User: The target is the yeast cell wall synthesis Kre9/Knh1-like N-terminal domain-containing protein from Mycosphaerellaceae.

Target sequence: MQLQLLFLSTLSLVSAYTKPQADPTWNALRLPDVTHPVTKGKPFTVTWDGTPKEVDGVTVSLVLCRGNSNTCKIDDKALVEKIPASDKSWTWNVPCDLKAGTAKTDSGYGMLVIVDGTGEFQYSTQFSVLDNAEGC

Starting binder: SLVFTEEERILIINTLVEILQENADEIRRKIRSEGQRKALKRAVQLAGLAAANQPELFVPALEKVFEVLANILGPEGAERIAQQVVERVRARQ

All structures and binding outcomes here come from computation rather than measurement.

What happens to the binder with valine in place of Ile10 and phenylalanine in place of Gln45?

Reply: Computed binding goes up, and this variant becomes the incumbent. On helix 1, Val10 touches target Thr71 as isoleucine did. On helix 2, Phe45 keeps glutamine's contact with target Tyr123 and adds Phe121. A ring plausibly suits these aromatic neighbours, though the two edits' effects cannot be separated.

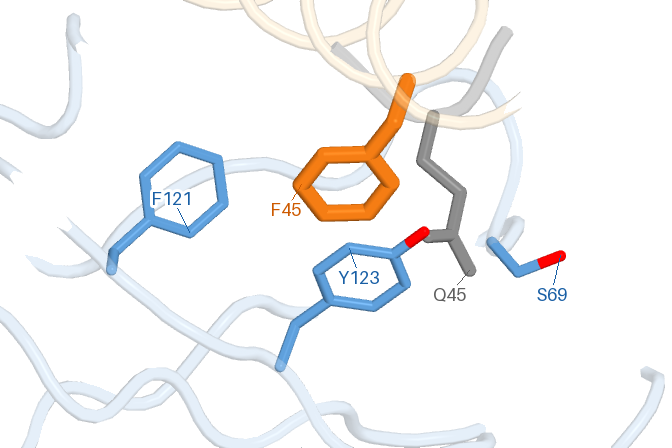
Phenylalanine in place of Gln45 near target Ser69, Phe121 and Tyr123, with the old side chain gray, the new orange and target residues blue. Here and below, any dashes link polar atoms that lie close in one sampled model; only those that persist from model to model count as bonds in the text.

User: What about tyrosine in place of Ala52?

Reply: Predicted affinity is much lower. Ala52, on helix 2, sits against target Thr71 and hydrogen-bonds through its backbone to Lys73. The variant has no reliable bound arrangement, perhaps because such a close approach leaves no room for a ring.

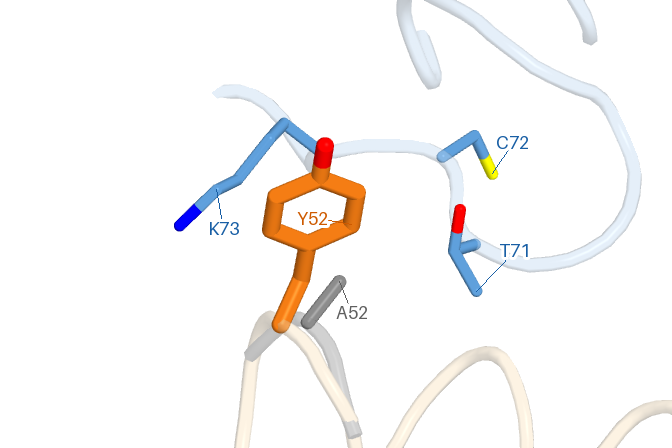
Tyrosine in place of Ala52, overlaid on the earlier pose, with target Thr71, Cys72 and Lys73.

User: And phenylalanine in place of Glu6?

Reply: The modelled interaction gets far weaker. Glu6, on helix 1, forms a salt bridge with target Lys73. Uncharged phenylalanine cannot, which may be why the binder's placement becomes uncertain.

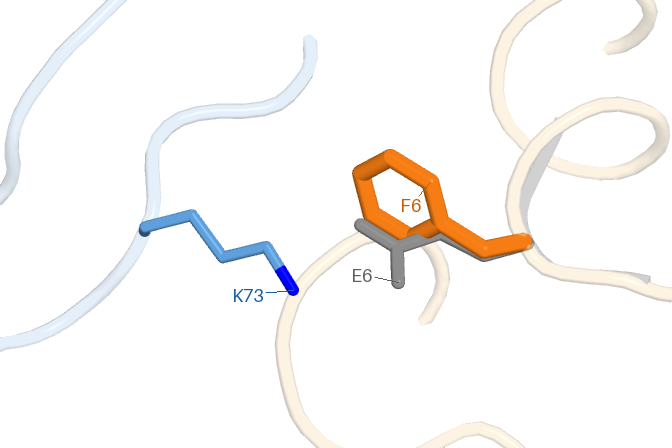
Phenylalanine in place of Glu6, overlaid on the earlier pose, with target Lys73.

User: Lysine in place of Glu6, with tyrosine in place of Leu49?

Reply: Computed binding drops sharply, leaving no dependable pose. Lysine would bring a like charge toward target Lys73, while tyrosine may crowd the spot where Leu49, on helix 2, meets target Pro20 and Phe121. Either could be responsible.

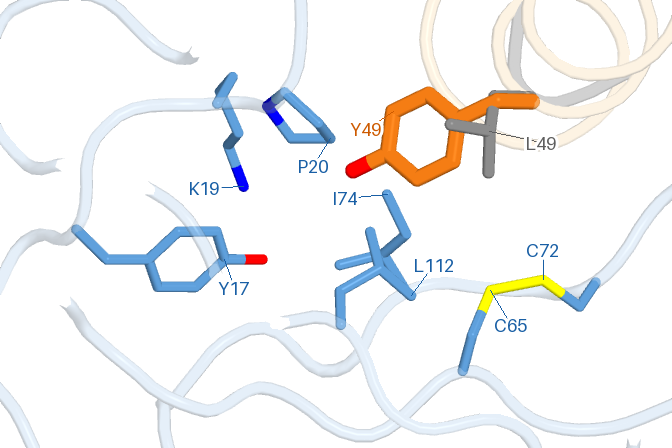
Tyrosine in place of Leu49, overlaid on the earlier pose, with target residues including Pro20, Ile74 and Leu112.

User: What does glutamate in place of Asn14 do?

Reply: Predicted affinity is essentially unchanged, so the incumbent stays. Asn14, on helix 1, only grazes target Asn68, Asn70 and Thr71, and glutamate just brushes Thr71. There seems to be little contact to lose.

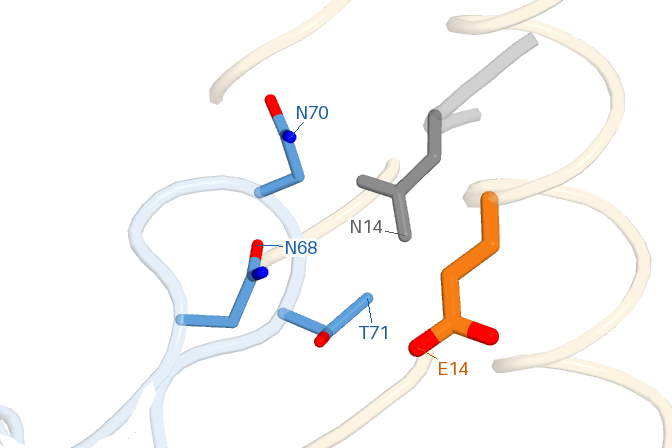
Glutamate in place of Asn14, with target Asn68, Asn70 and Thr71.

User: Tyrosine in place of Val17 and tryptophan in place of Asn53?

Reply: The modelled interaction weakens greatly, and no clear pose emerges. Val17, on helix 1, touches target Asn70. Asn53, on helix 2, hydrogen-bonds to the target backbone at Cys72 and Ile74. Tryptophan probably cannot mimic that small amide, though bulk at either position could interfere.

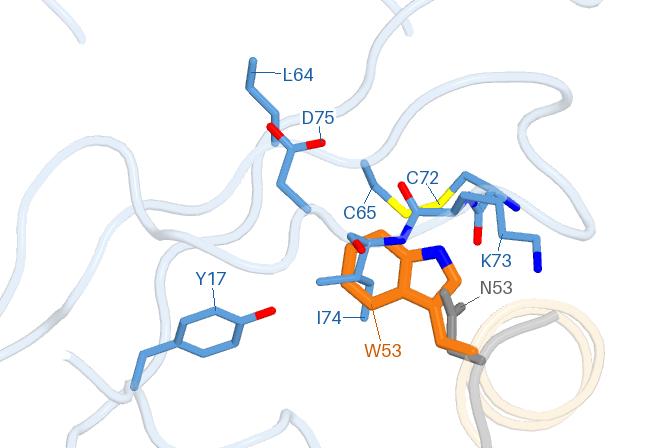
Tryptophan in place of Asn53, overlaid on the earlier pose, with target residues including Cys72, Lys73 and Ile74.

User: How about asparagine in place of Phe45 and glycine in place of Asn53?

Reply: Computed binding goes far down, with no trustworthy placement. The edits remove both the ring lying against target Phe121 and Tyr123 and the amide bonding to the target backbone, and both losses may matter.

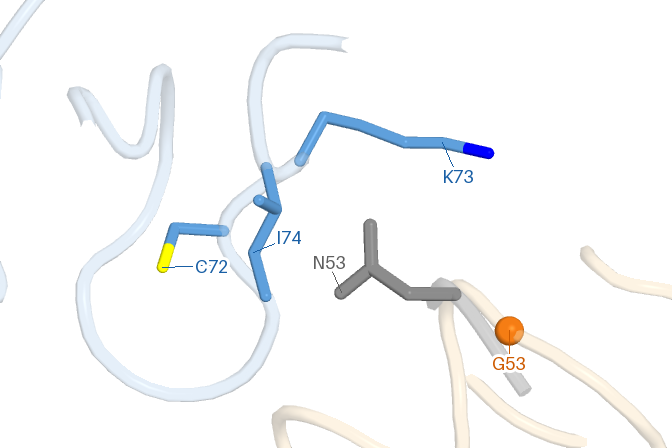
Glycine in place of Asn53, overlaid on the earlier pose, with target Cys72, Lys73 and Ile74.

User: Lysine in place of Leu49 and arginine in place of Ala52?

Reply: Predicted affinity is far lower, and the pose is unresolved. Lysine would put a charge against the target's nonpolar Pro20 and Phe121, and arginine would add bulk and positive charge near its Lys73. Both look like mismatches.

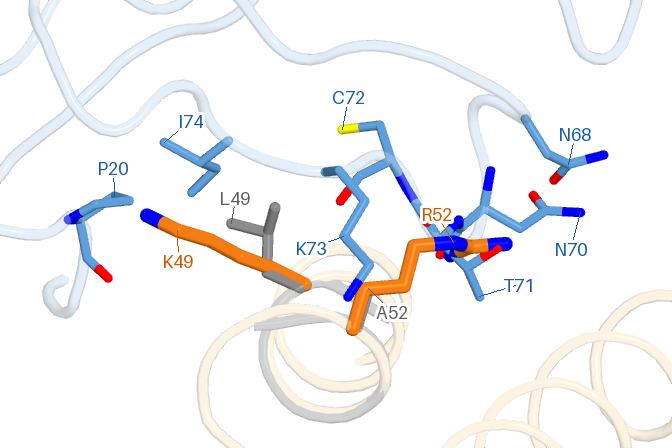
Lysine in place of Leu49 and arginine in place of Ala52, overlaid on the earlier pose, with target residues including Pro20, Thr71 and Lys73.

User: Isoleucine in place of Phe45, plus asparagine in place of Gly48?

Reply: This pair makes the modelled interaction much weaker. Ile45 still reaches target Phe121 and Tyr123 and adds Pro24, and Asn48 on helix 2 rests on target Asn70, which glycine hardly reached. However, the binder shifts and its Ile13 loses target Thr71, so the new contacts may come at the expense of overall fit.

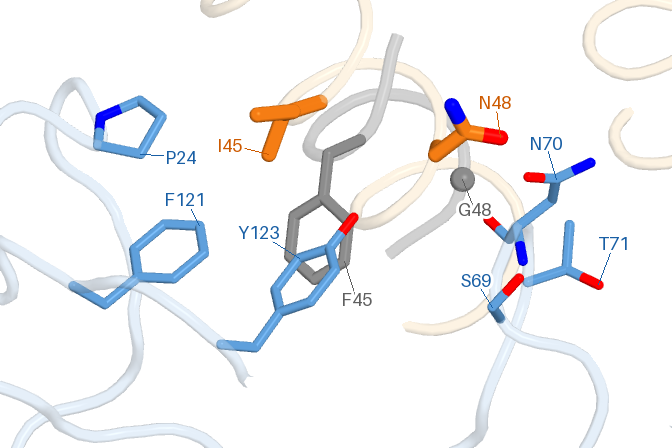
Isoleucine in place of Phe45 and asparagine in place of Gly48, with target residues including Pro24, Asn70, Phe121 and Tyr123.

User: Isoleucine in place of Arg42 and valine in place of Phe45?

Reply: Computed binding falls steeply, without a credible pose. Arg42, on helix 2, lies against target Pro24, and Phe45 against target Phe121 and Tyr123. Shorter, branched side chains may cover that surface poorly.

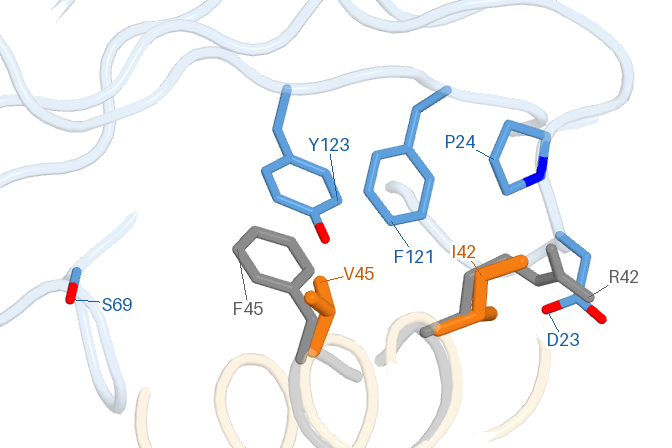
Isoleucine in place of Arg42 and valine in place of Phe45, overlaid on the earlier pose, with target residues including Pro24, Phe121 and Tyr123.

User: Methionine in place of Val10 and isoleucine in place of Leu46?

Reply: Predicted affinity ends up much lower. Val10 touches target Thr71, and Leu46, on helix 2, touches target Phe121. Both replacements are still hydrophobic, and with no reliable pose, the contacts do not explain the loss.

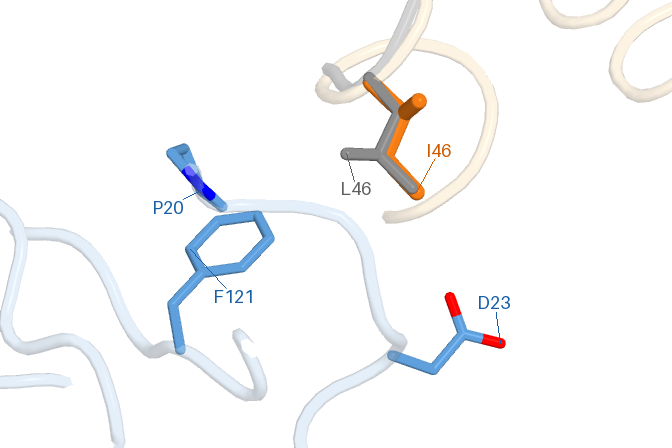
Isoleucine in place of Leu46, overlaid on the earlier pose, with target Pro20, Asp23 and Phe121.

User: What about phenylalanine in place of Leu46?

Reply: The modelled interaction gets much stronger, making this the incumbent. Leucine rested only on target Phe121, whereas the ring also spans the target loop at Pro20, Gln21, Ala22 and Asp23. Its broad face probably fills space that leucine left open. Binder Asn14 also gains a hydrogen bond to target Asn70.

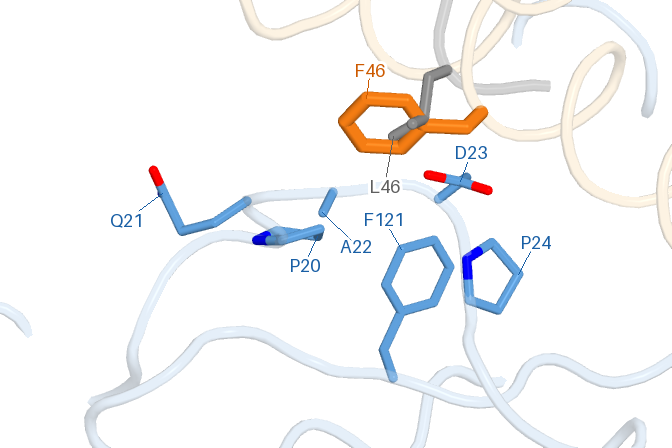
Phenylalanine in place of Leu46, with target Pro20 through Pro24 and Phe121.

User: Valine in place of Phe45 and arginine in place of Ala52?

Reply: Computed binding is down by a wide margin, with no settled pose. Valine offers target Phe121 and Tyr123 less surface, and arginine may crowd target Thr71 and Lys73. As in their earlier pairings, neither edit is isolated.

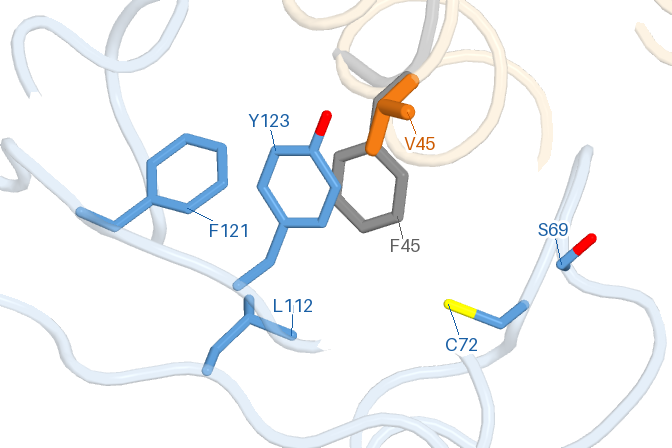
Valine in place of Phe45, overlaid on the earlier pose, with target residues including Leu112, Phe121 and Tyr123.

User: And asparagine in place of Phe45 on its own?

Reply: That gives far lower predicted affinity. Asn45 touches target Tyr123 and even hydrogen-bonds to it, but loses Phe121. This single edit suggests that a polar bond cannot make up for the ring's nonpolar packing here.

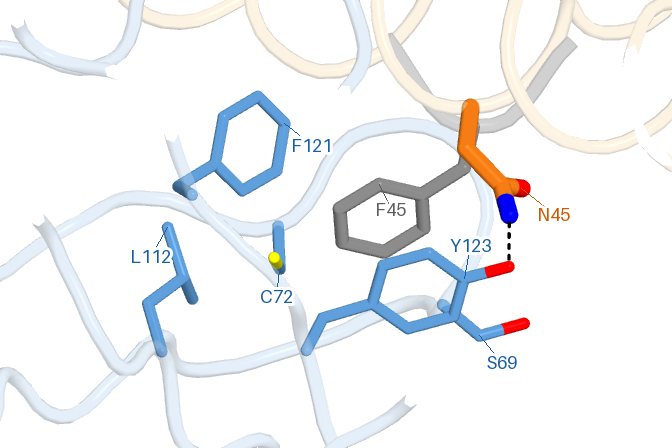
Asparagine in place of Phe45, with target residues including Leu112, Phe121 and Tyr123.

User: Valine in place of Arg42 and leucine in place of Phe45?

Reply: The modelled interaction becomes much weaker. In the incumbent, Arg42 touches target Pro24 and Trp26 and hydrogen-bonds to the Trp26 backbone; valine keeps only Pro24. Leu45 retains target Tyr123 but not Phe121. Binder Leu49 also trades target Pro20 for Ile74, and binder Ala52 stops nestling against target Lys73, so the cost may be spread widely.

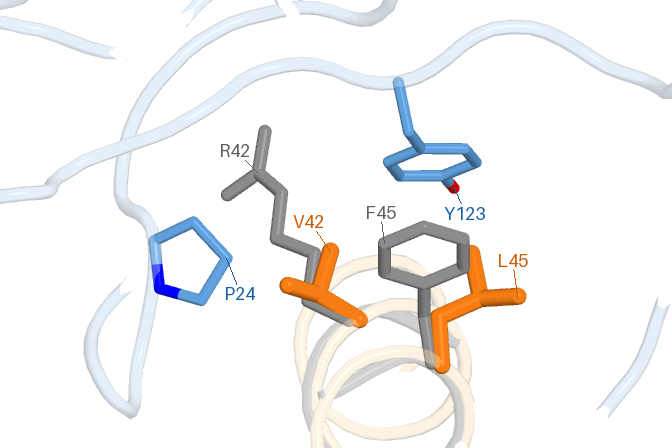
Valine in place of Arg42 and leucine in place of Phe45, with target Pro24 and Tyr123 and the old binder overlaid on the new pose.

User: Methionine in place of Glu6 and histidine in place of Phe45?

Reply: Computed binding plunges, and the binder cannot be placed with confidence. Methionine gives up the salt bridge to target Lys73, while histidine presents a smaller, more polar ring to target Phe121 and Tyr123. Each could contribute.

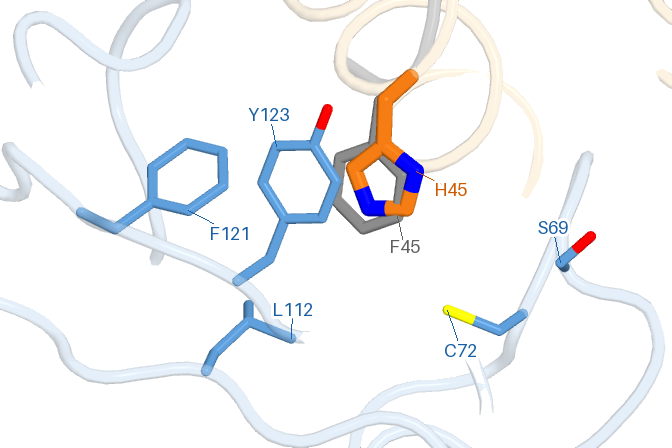
Histidine in place of Phe45, overlaid on the earlier pose, with target residues including Leu112, Phe121 and Tyr123.

User: Methionine in place of Ile13 and lysine in place of Phe46?

Reply: Predicted affinity is lower. Met13, on helix 1, keeps target Thr71 but loses Asn70. Lys46 exchanges the ring's packing for a salt bridge with target Asp23 and a hydrogen bond to the Gln21 backbone. Gln54, in a binder loop, loses its bond to the target's Pro20 backbone. The polar gains apparently fall short of the losses.

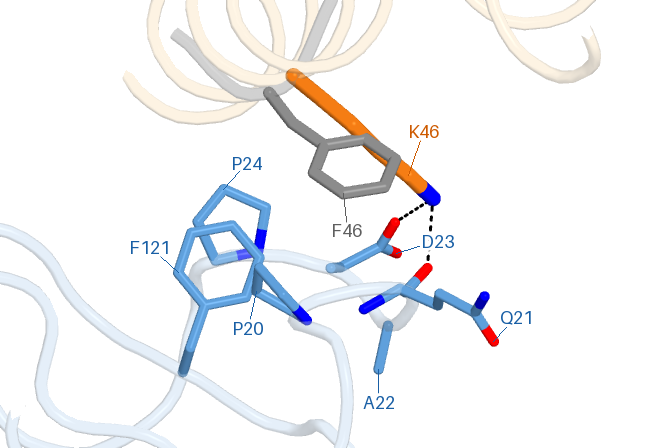
Lysine in place of Phe46, with target Pro20 through Pro24 and Phe121.

User: Isoleucine in place of Val10 and arginine in place of Lys64?

Reply: Computed binding rises, and this variant takes over as the incumbent. The restored Ile10 touches target Thr71 as valine did. On helix 3, where lysine had no consistent contact, Arg64 forms a salt bridge with target Asp23. Binder Asn14 loses its bond to target Asn70. The bridge is a plausible source of the gain, but isoleucine may also contribute.

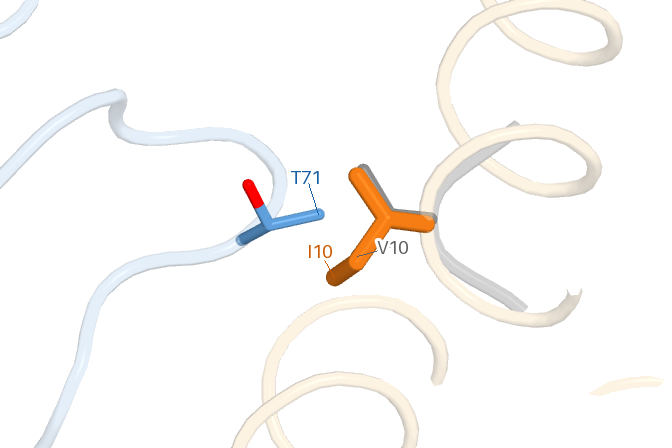
Isoleucine in place of Val10, with target Thr71.

User: Methionine in place of Arg42 and isoleucine in place of Phe46?

Reply: The modelled interaction is far weaker. Met42 keeps target Pro24 and Tyr123 and adds Phe121, but lacks the bond to the Trp26 backbone. Ile46 gains target Pro24 while losing Pro20, Gln21 and Asp23. The binder shifts and its Gln54 no longer bonds to target Pro20, suggesting a poorer fit along this loop.

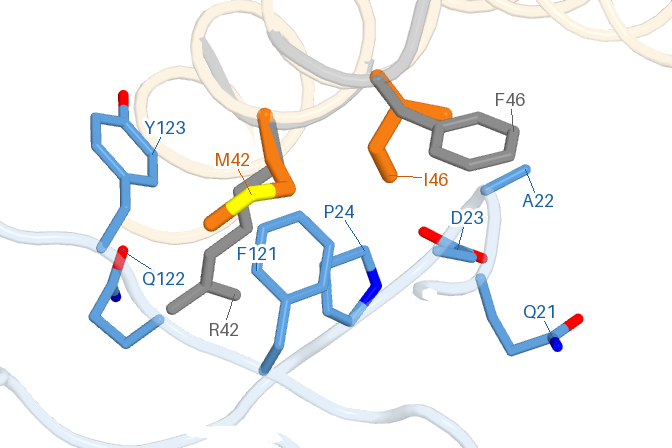
Methionine in place of Arg42 and isoleucine in place of Phe46, with target Gln21 through Pro24 and Phe121 through Tyr123, and the old binder overlaid on the new pose.

User: Which design is best overall, and what does this target want?

Reply: The best is the incumbent, with phenylalanine in place of both Gln45 and Leu46, and arginine in place of Lys64. Its predicted affinity is far higher than the starting binder's, and its interface is confidently modelled.

Final binder: SLVFTEEERILIINTLVEILQENADEIRRKIRSEGQRKALKRAVFFAGLAAANQPELFVPALERVFEVLANILGPEGAERIAQQVVERVRARQ

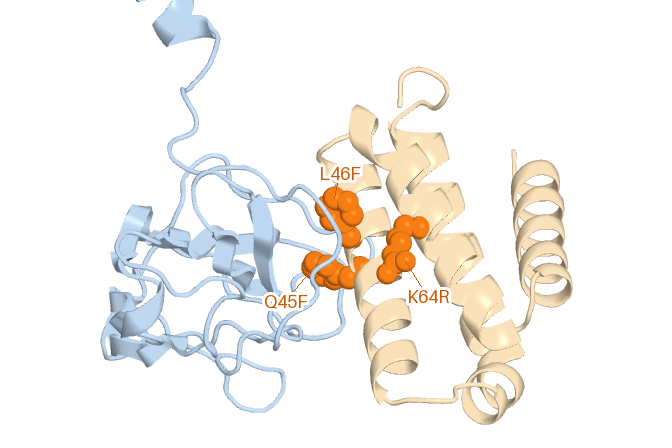
The final complex, with the target pale blue, the binder pale orange and side chains that differ from the start as orange spheres.

The predictions favor a hydrophobic centre on binder helix 2. Phe45 covers the target's strand residues Leu112, Phe121 and Tyr123, Phe46 links target Phe121 to the loop from Pro20 to Asp23, and Leu49 meets target Pro20, Ile74 and Phe121. Single edits support both phenylalanines.

Around that centre, they favor complementary charges, with binder Glu6 facing target Lys73 and binder Arg64 facing target Asp23. Binder Arg42, Asn53 and Gln54 supply hydrogen bonds to the target backbone. The binder's small Ala52 and aliphatic Ile10, Ile13 and Val17 line the target loop around Asn70 and Thr71. Of these positions, only 6 and 52 are tested alone, so the other preferences are less certain.

The predictions argue against bulk at binder position 52, losing the acid at 6, and smaller or polar replacements for the rings at 45 and 46, even when those bring a new hydrogen bond or salt bridge.